Mutations in a nanobody designed against a bacterial DUF2283 domain-containing protein

The target was a bacterial DUF2283 domain-containing protein: MGVLNFYYDREADILYFSKGNPYAEQESQEIGNDLVVRLNPKTHEVEGLTILNFSGRFTDINAQPIPITAQMQLAST

The starting nanobody, numbered sequentially rather than by an antibody scheme, was: QVQLVESGGGLVQAEGSLRLSCLVSGDFLSPLNIGWYRQAPGKQREFVARITIGIIIQYADSVRGRFTISKDNSKKTLYLQMGSLQPEDTAVYYCRLRSLGVYWGQGTQVTVSS

All structures and outcomes were computed predictions, and none was confirmed by experiment.

The first candidate carried Thr52Val in CDR2 and, in the modelled complex, bound more favorably than the starting design. Threonine had rested against target Ile14 and Tyr16, whereas valine kept only Ile14. Contact with target Ala24 passed from binder Ser30 to Leu29. Replacing a hydroxyl with a methyl probably suited the nonpolar Ile14. This candidate became the parent, the design on which further mutations were made.

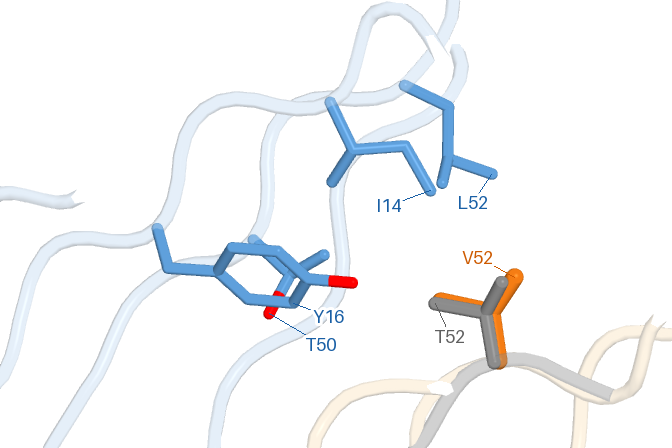
Thr52Val is shown with the old side chain gray, the new one orange, and target Ile14, Tyr16, Thr50 and Leu52 blue. Only one of the repeated predictions is pictured each time, with dashes for its possible hydrogen bonds; the text goes by what most predictions agree on, which may be fewer bonds.

With Ser30Asn in CDR1 and Arg50Ser in CDR2, the nanobody was predicted to bind far worse than the parent. Asn30 gained hydrogen bonds to the backbone of target Tyr23 and Ala24, but Ser50 lost arginine's packing against target Ala12, and binder Asn33 lost its hydrogen bond to target Asp9. The mutations' effects could not be separated, and neither was kept.

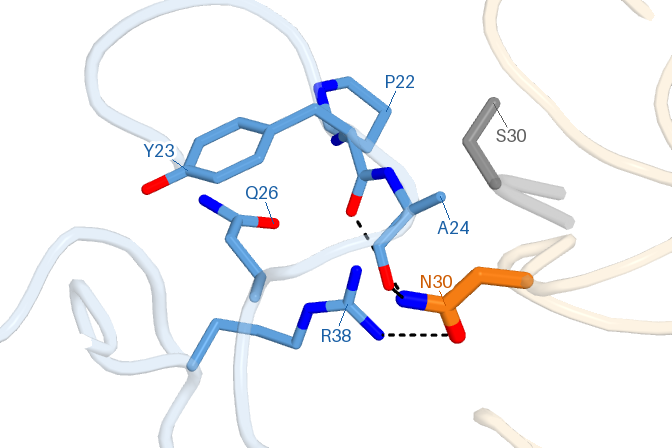
Ser30Asn is shown with target Pro22, Tyr23 and Ala24.

Carrying Leu32Ile in CDR1, the nanobody was expected to bind less readily. Leucine had packed against target Tyr16 and Pro22 while its backbone hydrogen-bonded to Tyr16. Isoleucine touched target Tyr7 and Tyr16 without that bond, perhaps because branching near the backbone shifted the loop. The parent was retained.

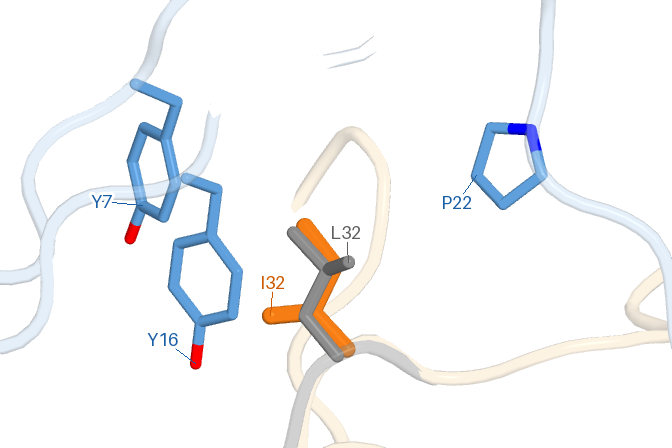
Leu32Ile is shown with target Tyr7, Tyr16 and Pro22.

Arg98Met in CDR3 left predicted binding about the same and was not adopted. Methionine preserved arginine's packing against target Asp9 and added target Tyr16. A positive charge therefore seemed dispensable here, possibly because binder Arg96 already formed a salt bridge with Asp9.

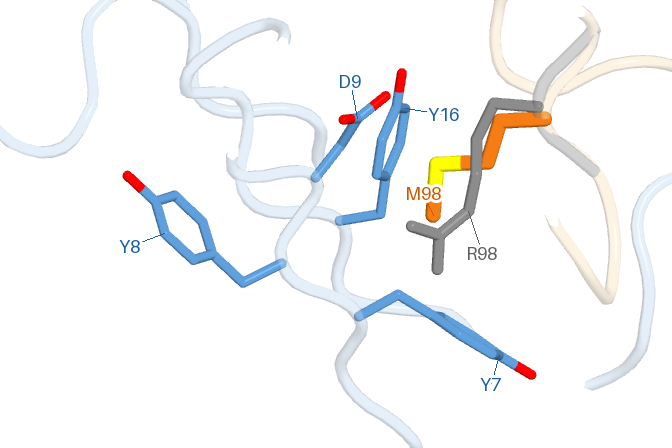
Arg98Met is shown with target Tyr7, Asp9 and Tyr16.

After Asn33Ser in CDR1, the modelled interface was less stable than the parent's. Asparagine had hydrogen-bonded to target Asp9 and Tyr16, whereas serine only grazed Tyr16 and was probably too short to bridge them. The backbone bond from binder Leu32 to Tyr16 also disappeared. The mutation was dropped.

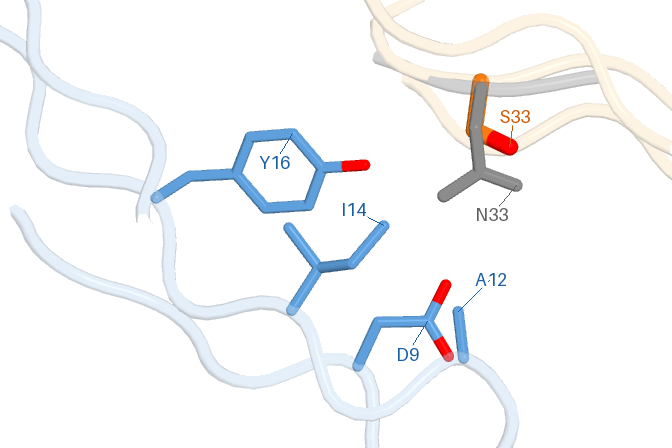
Asn33Ser is shown with target Asp9 and Tyr16.

In the computed complex, the Arg50Lys candidate bound far less favorably and was discarded. Arginine had lain against target Ala12, but the lysine variant could not be placed reliably, leaving its contacts unknown. Positive charge alone apparently could not replace arginine's long side chain and flat guanidinium group.

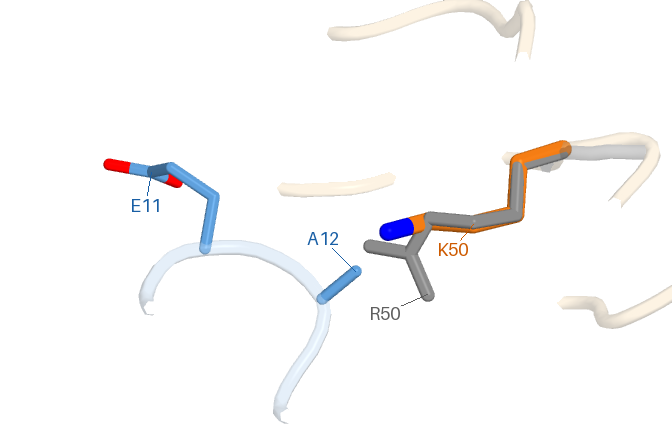
Arg50Lys, laid onto the parent's pose, is shown with target Glu11 and Ala12.

With Ile55Leu in CDR2, the nanobody was predicted to bind about as well as the parent. Leucine kept the contact with target Ser28 and also reached Glu30, while binder Leu29 left target Ala24. The site seemed to accept either aliphatic shape, and isoleucine stayed.

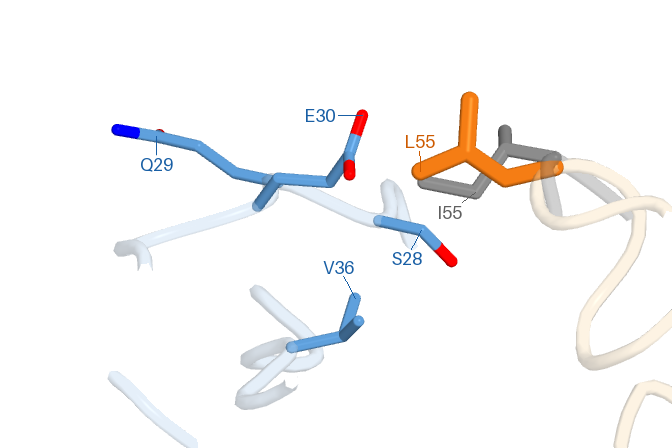
Ile55Leu is shown with target Ser28, Gln29 and Glu30.

Carrying Leu29Ile and Leu32Gly, the nanobody was expected to bind much as before. Ile29 lost leucine's contact with target Ala24, and Gly32 gave up the packing and hydrogen bond of Leu32, merely brushing target Tyr16. Binder Pro31 and Leu100 now met target Pro22, which may have compensated. Neither mutation was carried forward.

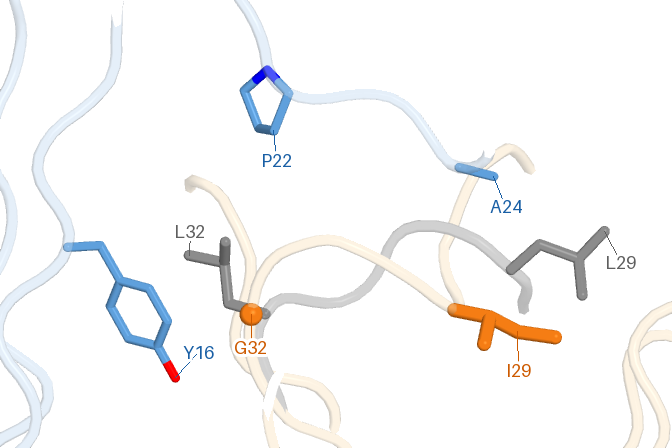
Leu29Ile and Leu32Gly are shown with target Tyr16, Pro22 and Ala24.

Together, Arg50Tyr and Gln58Trp in CDR2 weakened predicted binding and were set aside. Tyr50 still packed against target Ala12, hydrogen-bonded to its backbone and reached target Ile14. Position 58 stayed peripheral, skimming target Asp34 instead of Leu52. Binder Ile53, however, lost its backbone bond to target Ser28 and its contact with target Thr50, which may have outweighed the gains.

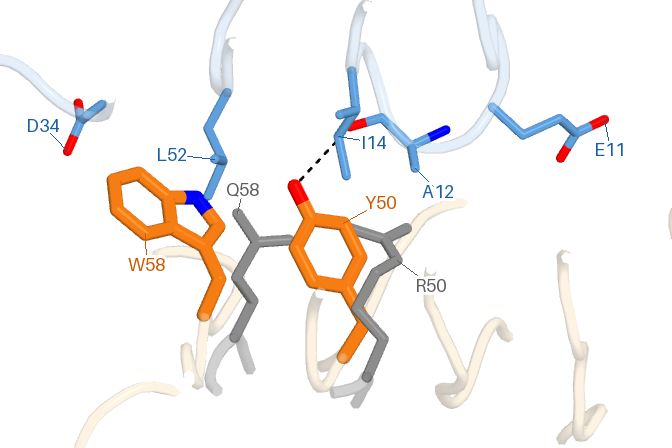
Arg50Tyr and Gln58Trp are shown with target Ala12, Ile14, Asp34 and Leu52.

After Asn33Thr and Arg50Thr, the predicted interface was far less stable, and the parent stood. The original residues had supplied hydrogen bonds to target Asp9 and Tyr16 and packing against Ala12. No dependable arrangement of the complex emerged, so the loss could not be traced to particular contacts.

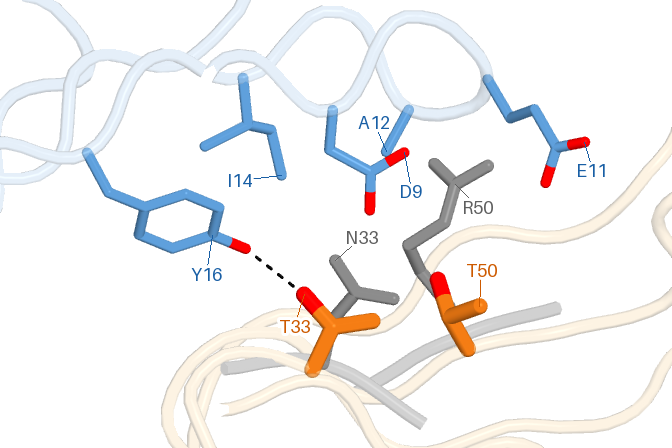
Asn33Thr and Arg50Thr are shown with target Asp9, Ala12 and Tyr16.

In the modelled complex, the candidate with Asn33Lys and Ile53Val bound less favorably and was not kept. Lys33 replaced asparagine's hydrogen bonds with salt bridges to target Asp9 and Glu11. Binder Arg96 lost its own bridge to Asp9, suggesting competition for that carboxylate, and binder Leu32 lost its bond to target Tyr16. Val53 retained isoleucine's contacts except target Arg38. Either mutation could have contributed.

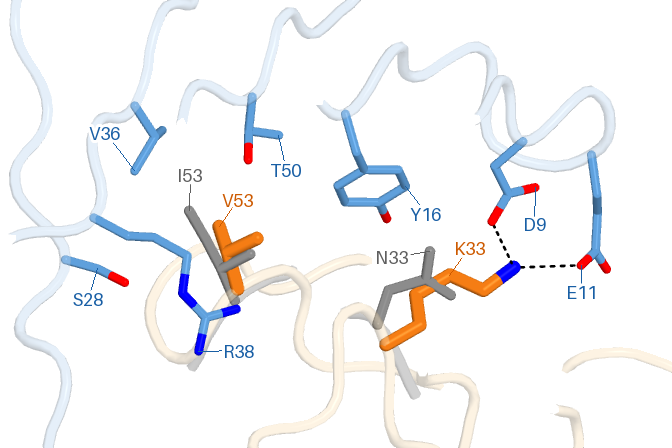
Asn33Lys and Ile53Val are shown with target Asp9, Glu11, Tyr16, Val36 and Arg38.

With Arg50Glu in place, the nanobody was predicted to bind far worse, and arginine was retained. The complex was too uncertain to show what replaced the contact with target Ala12. Repulsion from nearby target Glu11 was conceivable, although lysine's similar outcome argued against charge as the whole explanation.

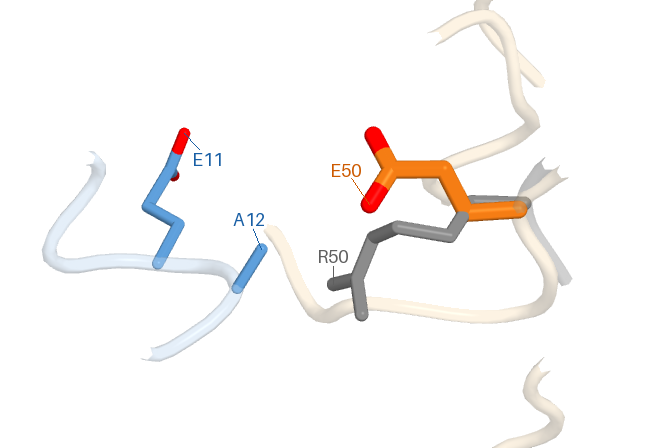
Arg50Glu is shown with target Glu11 and Ala12.

Carrying Arg96Pro in CDR3, the nanobody was expected to bind less readily. Arginine had formed a salt bridge with target Asp9 and leaned on Glu11, whereas proline made no lasting contact. Binder Asn33 also lost its bond to target Tyr16. Removing the charge from this acidic patch was a likely cause, though proline may also have strained the backbone. The parent was unchanged.

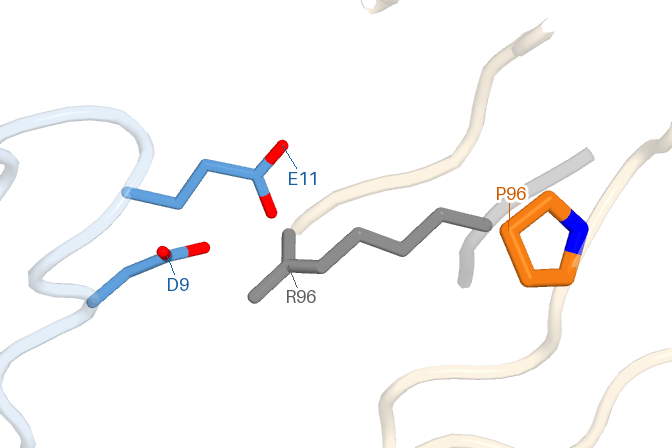
Arg96Pro is shown with target Asp9 and Glu11.

Arg50Tyr alone weakened predicted binding and was rejected. Tyrosine again added a hydrogen bond to the backbone of target Ala12 and packing against Ile14, and binder Ile53 again lost its backbone bond to target Ser28. That loss thus did not require Gln58Trp, and the ring may have displaced CDR2.

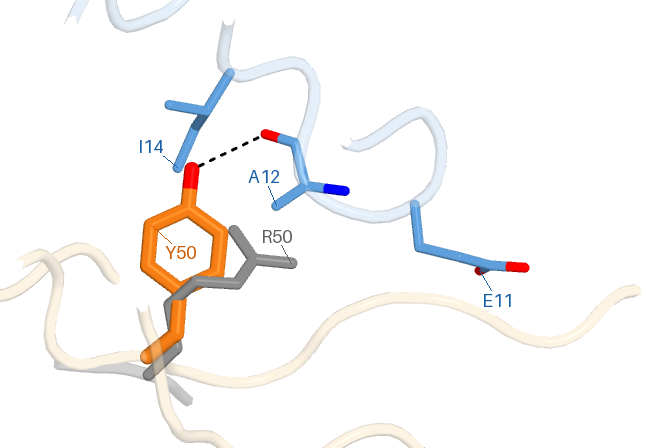
Arg50Tyr is shown with target Glu11, Ala12 and Ile14.

After Arg98Asn, the modelled interface was more stable than the parent's. Where arginine had only packed against target Asp9, asparagine hydrogen-bonded to target Tyr7 and Asp9 and rested against Tyr7. Since methionine had made little difference, the gain probably came from the amide's bonds rather than from removing the charge. This candidate became the parent.

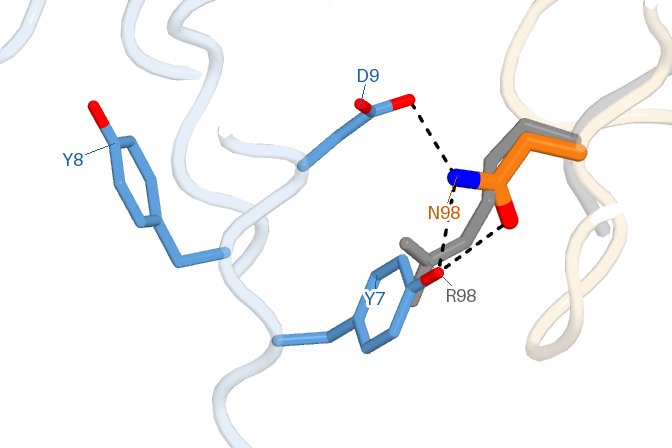
Arg98Asn is shown with target Tyr7, Tyr8 and Asp9.

In the computed complex, the candidate with Leu29Met and Ser30Tyr bound more favorably and became the next parent. Leu29 had scarcely reached target Ala24, whereas Met29 lay against target Asn21. Tyr30 kept serine's contacts with target Pro22 and Tyr23, added Ala24 and Arg38, and hydrogen-bonded to Arg38. Fuller coverage of this target loop plausibly helped, although neither mutation was tested alone.

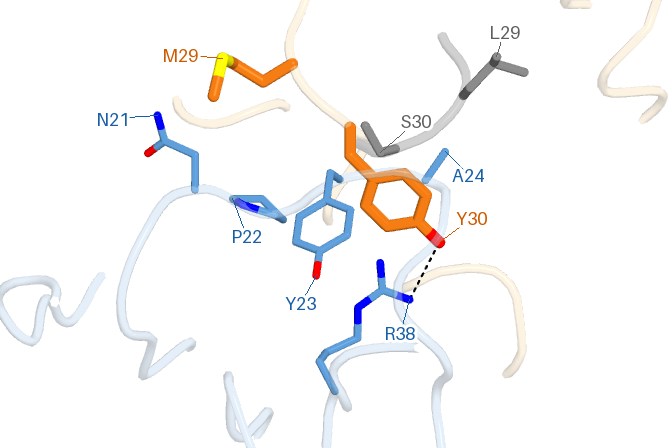
Leu29Met and Ser30Tyr are shown with target Asn21, Pro22, Tyr23, Ala24 and Arg38.

With Met29Leu and Ile53Asp in place, the nanobody was predicted to bind better, and both were carried forward. The restored Leu29 lost methionine's contact with target Asn21. Ile53 had packed against target Tyr16, Val36 and Thr50. Asp53 exchanged Tyr16 for target Arg38, hydrogen-bonded to Thr50 and made a backbone bond to target Ser28. Binder Leu32 replaced Tyr30 against Arg38 but lost its bond to Tyr16. A carboxylate may have suited the neighboring hydroxyl and positive charge, although its effect was not isolated.

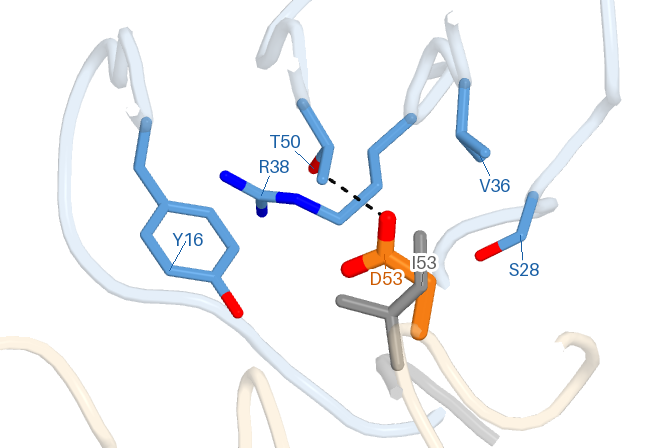
Ile53Asp is shown with target Ser28, Val36, Arg38 and Thr50.

With Leu32Ile introduced into this parent, the nanobody was expected to bind less readily, so leucine stayed. Isoleucine held target Tyr16 and Pro22 but lost Arg38, and binder Asn98 no longer packed against target Tyr7. This parent already lacked the backbone bond to Tyr16, so side-chain shape seemed the likelier explanation for both isoleucine outcomes.

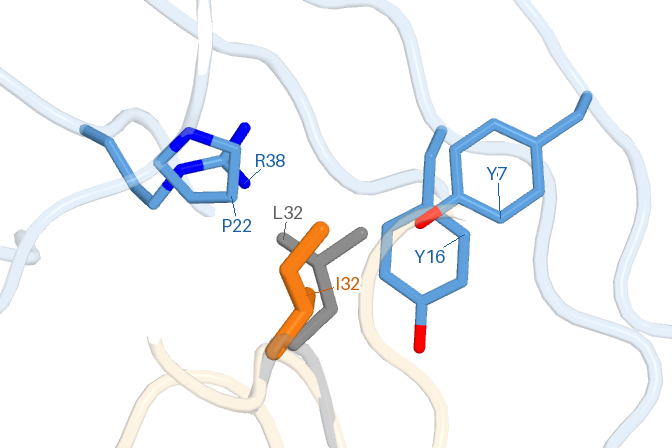
Leu32Ile is shown with target Tyr7, Tyr16, Pro22 and Arg38.

The best design combined Ser30Tyr, Thr52Val, Ile53Asp and Arg98Asn. It had a confidently modelled interface and was predicted to bind far better than the starting nanobody.

Its sequence was: QVQLVESGGGLVQAEGSLRLSCLVSGDFLYPLNIGWYRQAPGKQREFVARIVDGIIIQYADSVRGRFTISKDNSKKTLYLQMGSLQPEDTAVYYCRLNSLGVYWGQGTQVTVSS

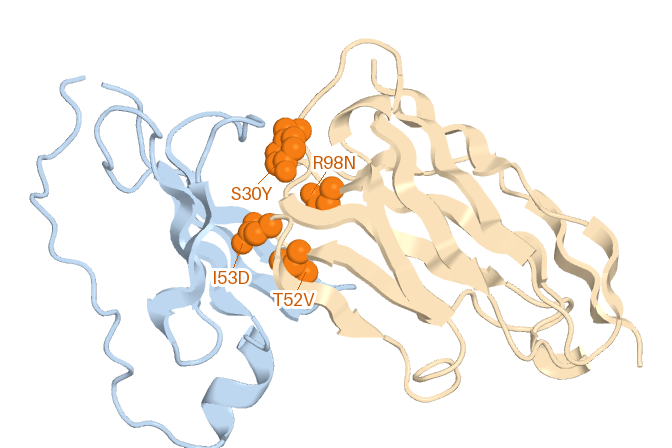
The final complex is shown with the target pale blue, the binder pale orange and the mutated side chains as orange spheres.

Overall, the predictions favored polar binder residues around target Asp9: Arg96 for a salt bridge, and short amides at 33 and 98 that also reached target Tyr16 and Tyr7, respectively. In CDR2 they favored Arg50 against target Ala12, a small nonpolar Val52 against target Ile14 and Leu52, and probably Asp53 beside target Thr50 and Arg38. In CDR1 they favored Leu32 against target Tyr16 and probably an aromatic Tyr30 over the target loop from Pro22 to Ala24. Binder Tyr37, Ile56 and Leu100 supplied further packing but were never varied, while position 55 accepted leucine or isoleucine. The predictions disfavored isoleucine at 32, proline at 96 and every candidate that replaced Asn33 or Arg50, with the largest losses among those that changed Arg50, despite its modest visible contact.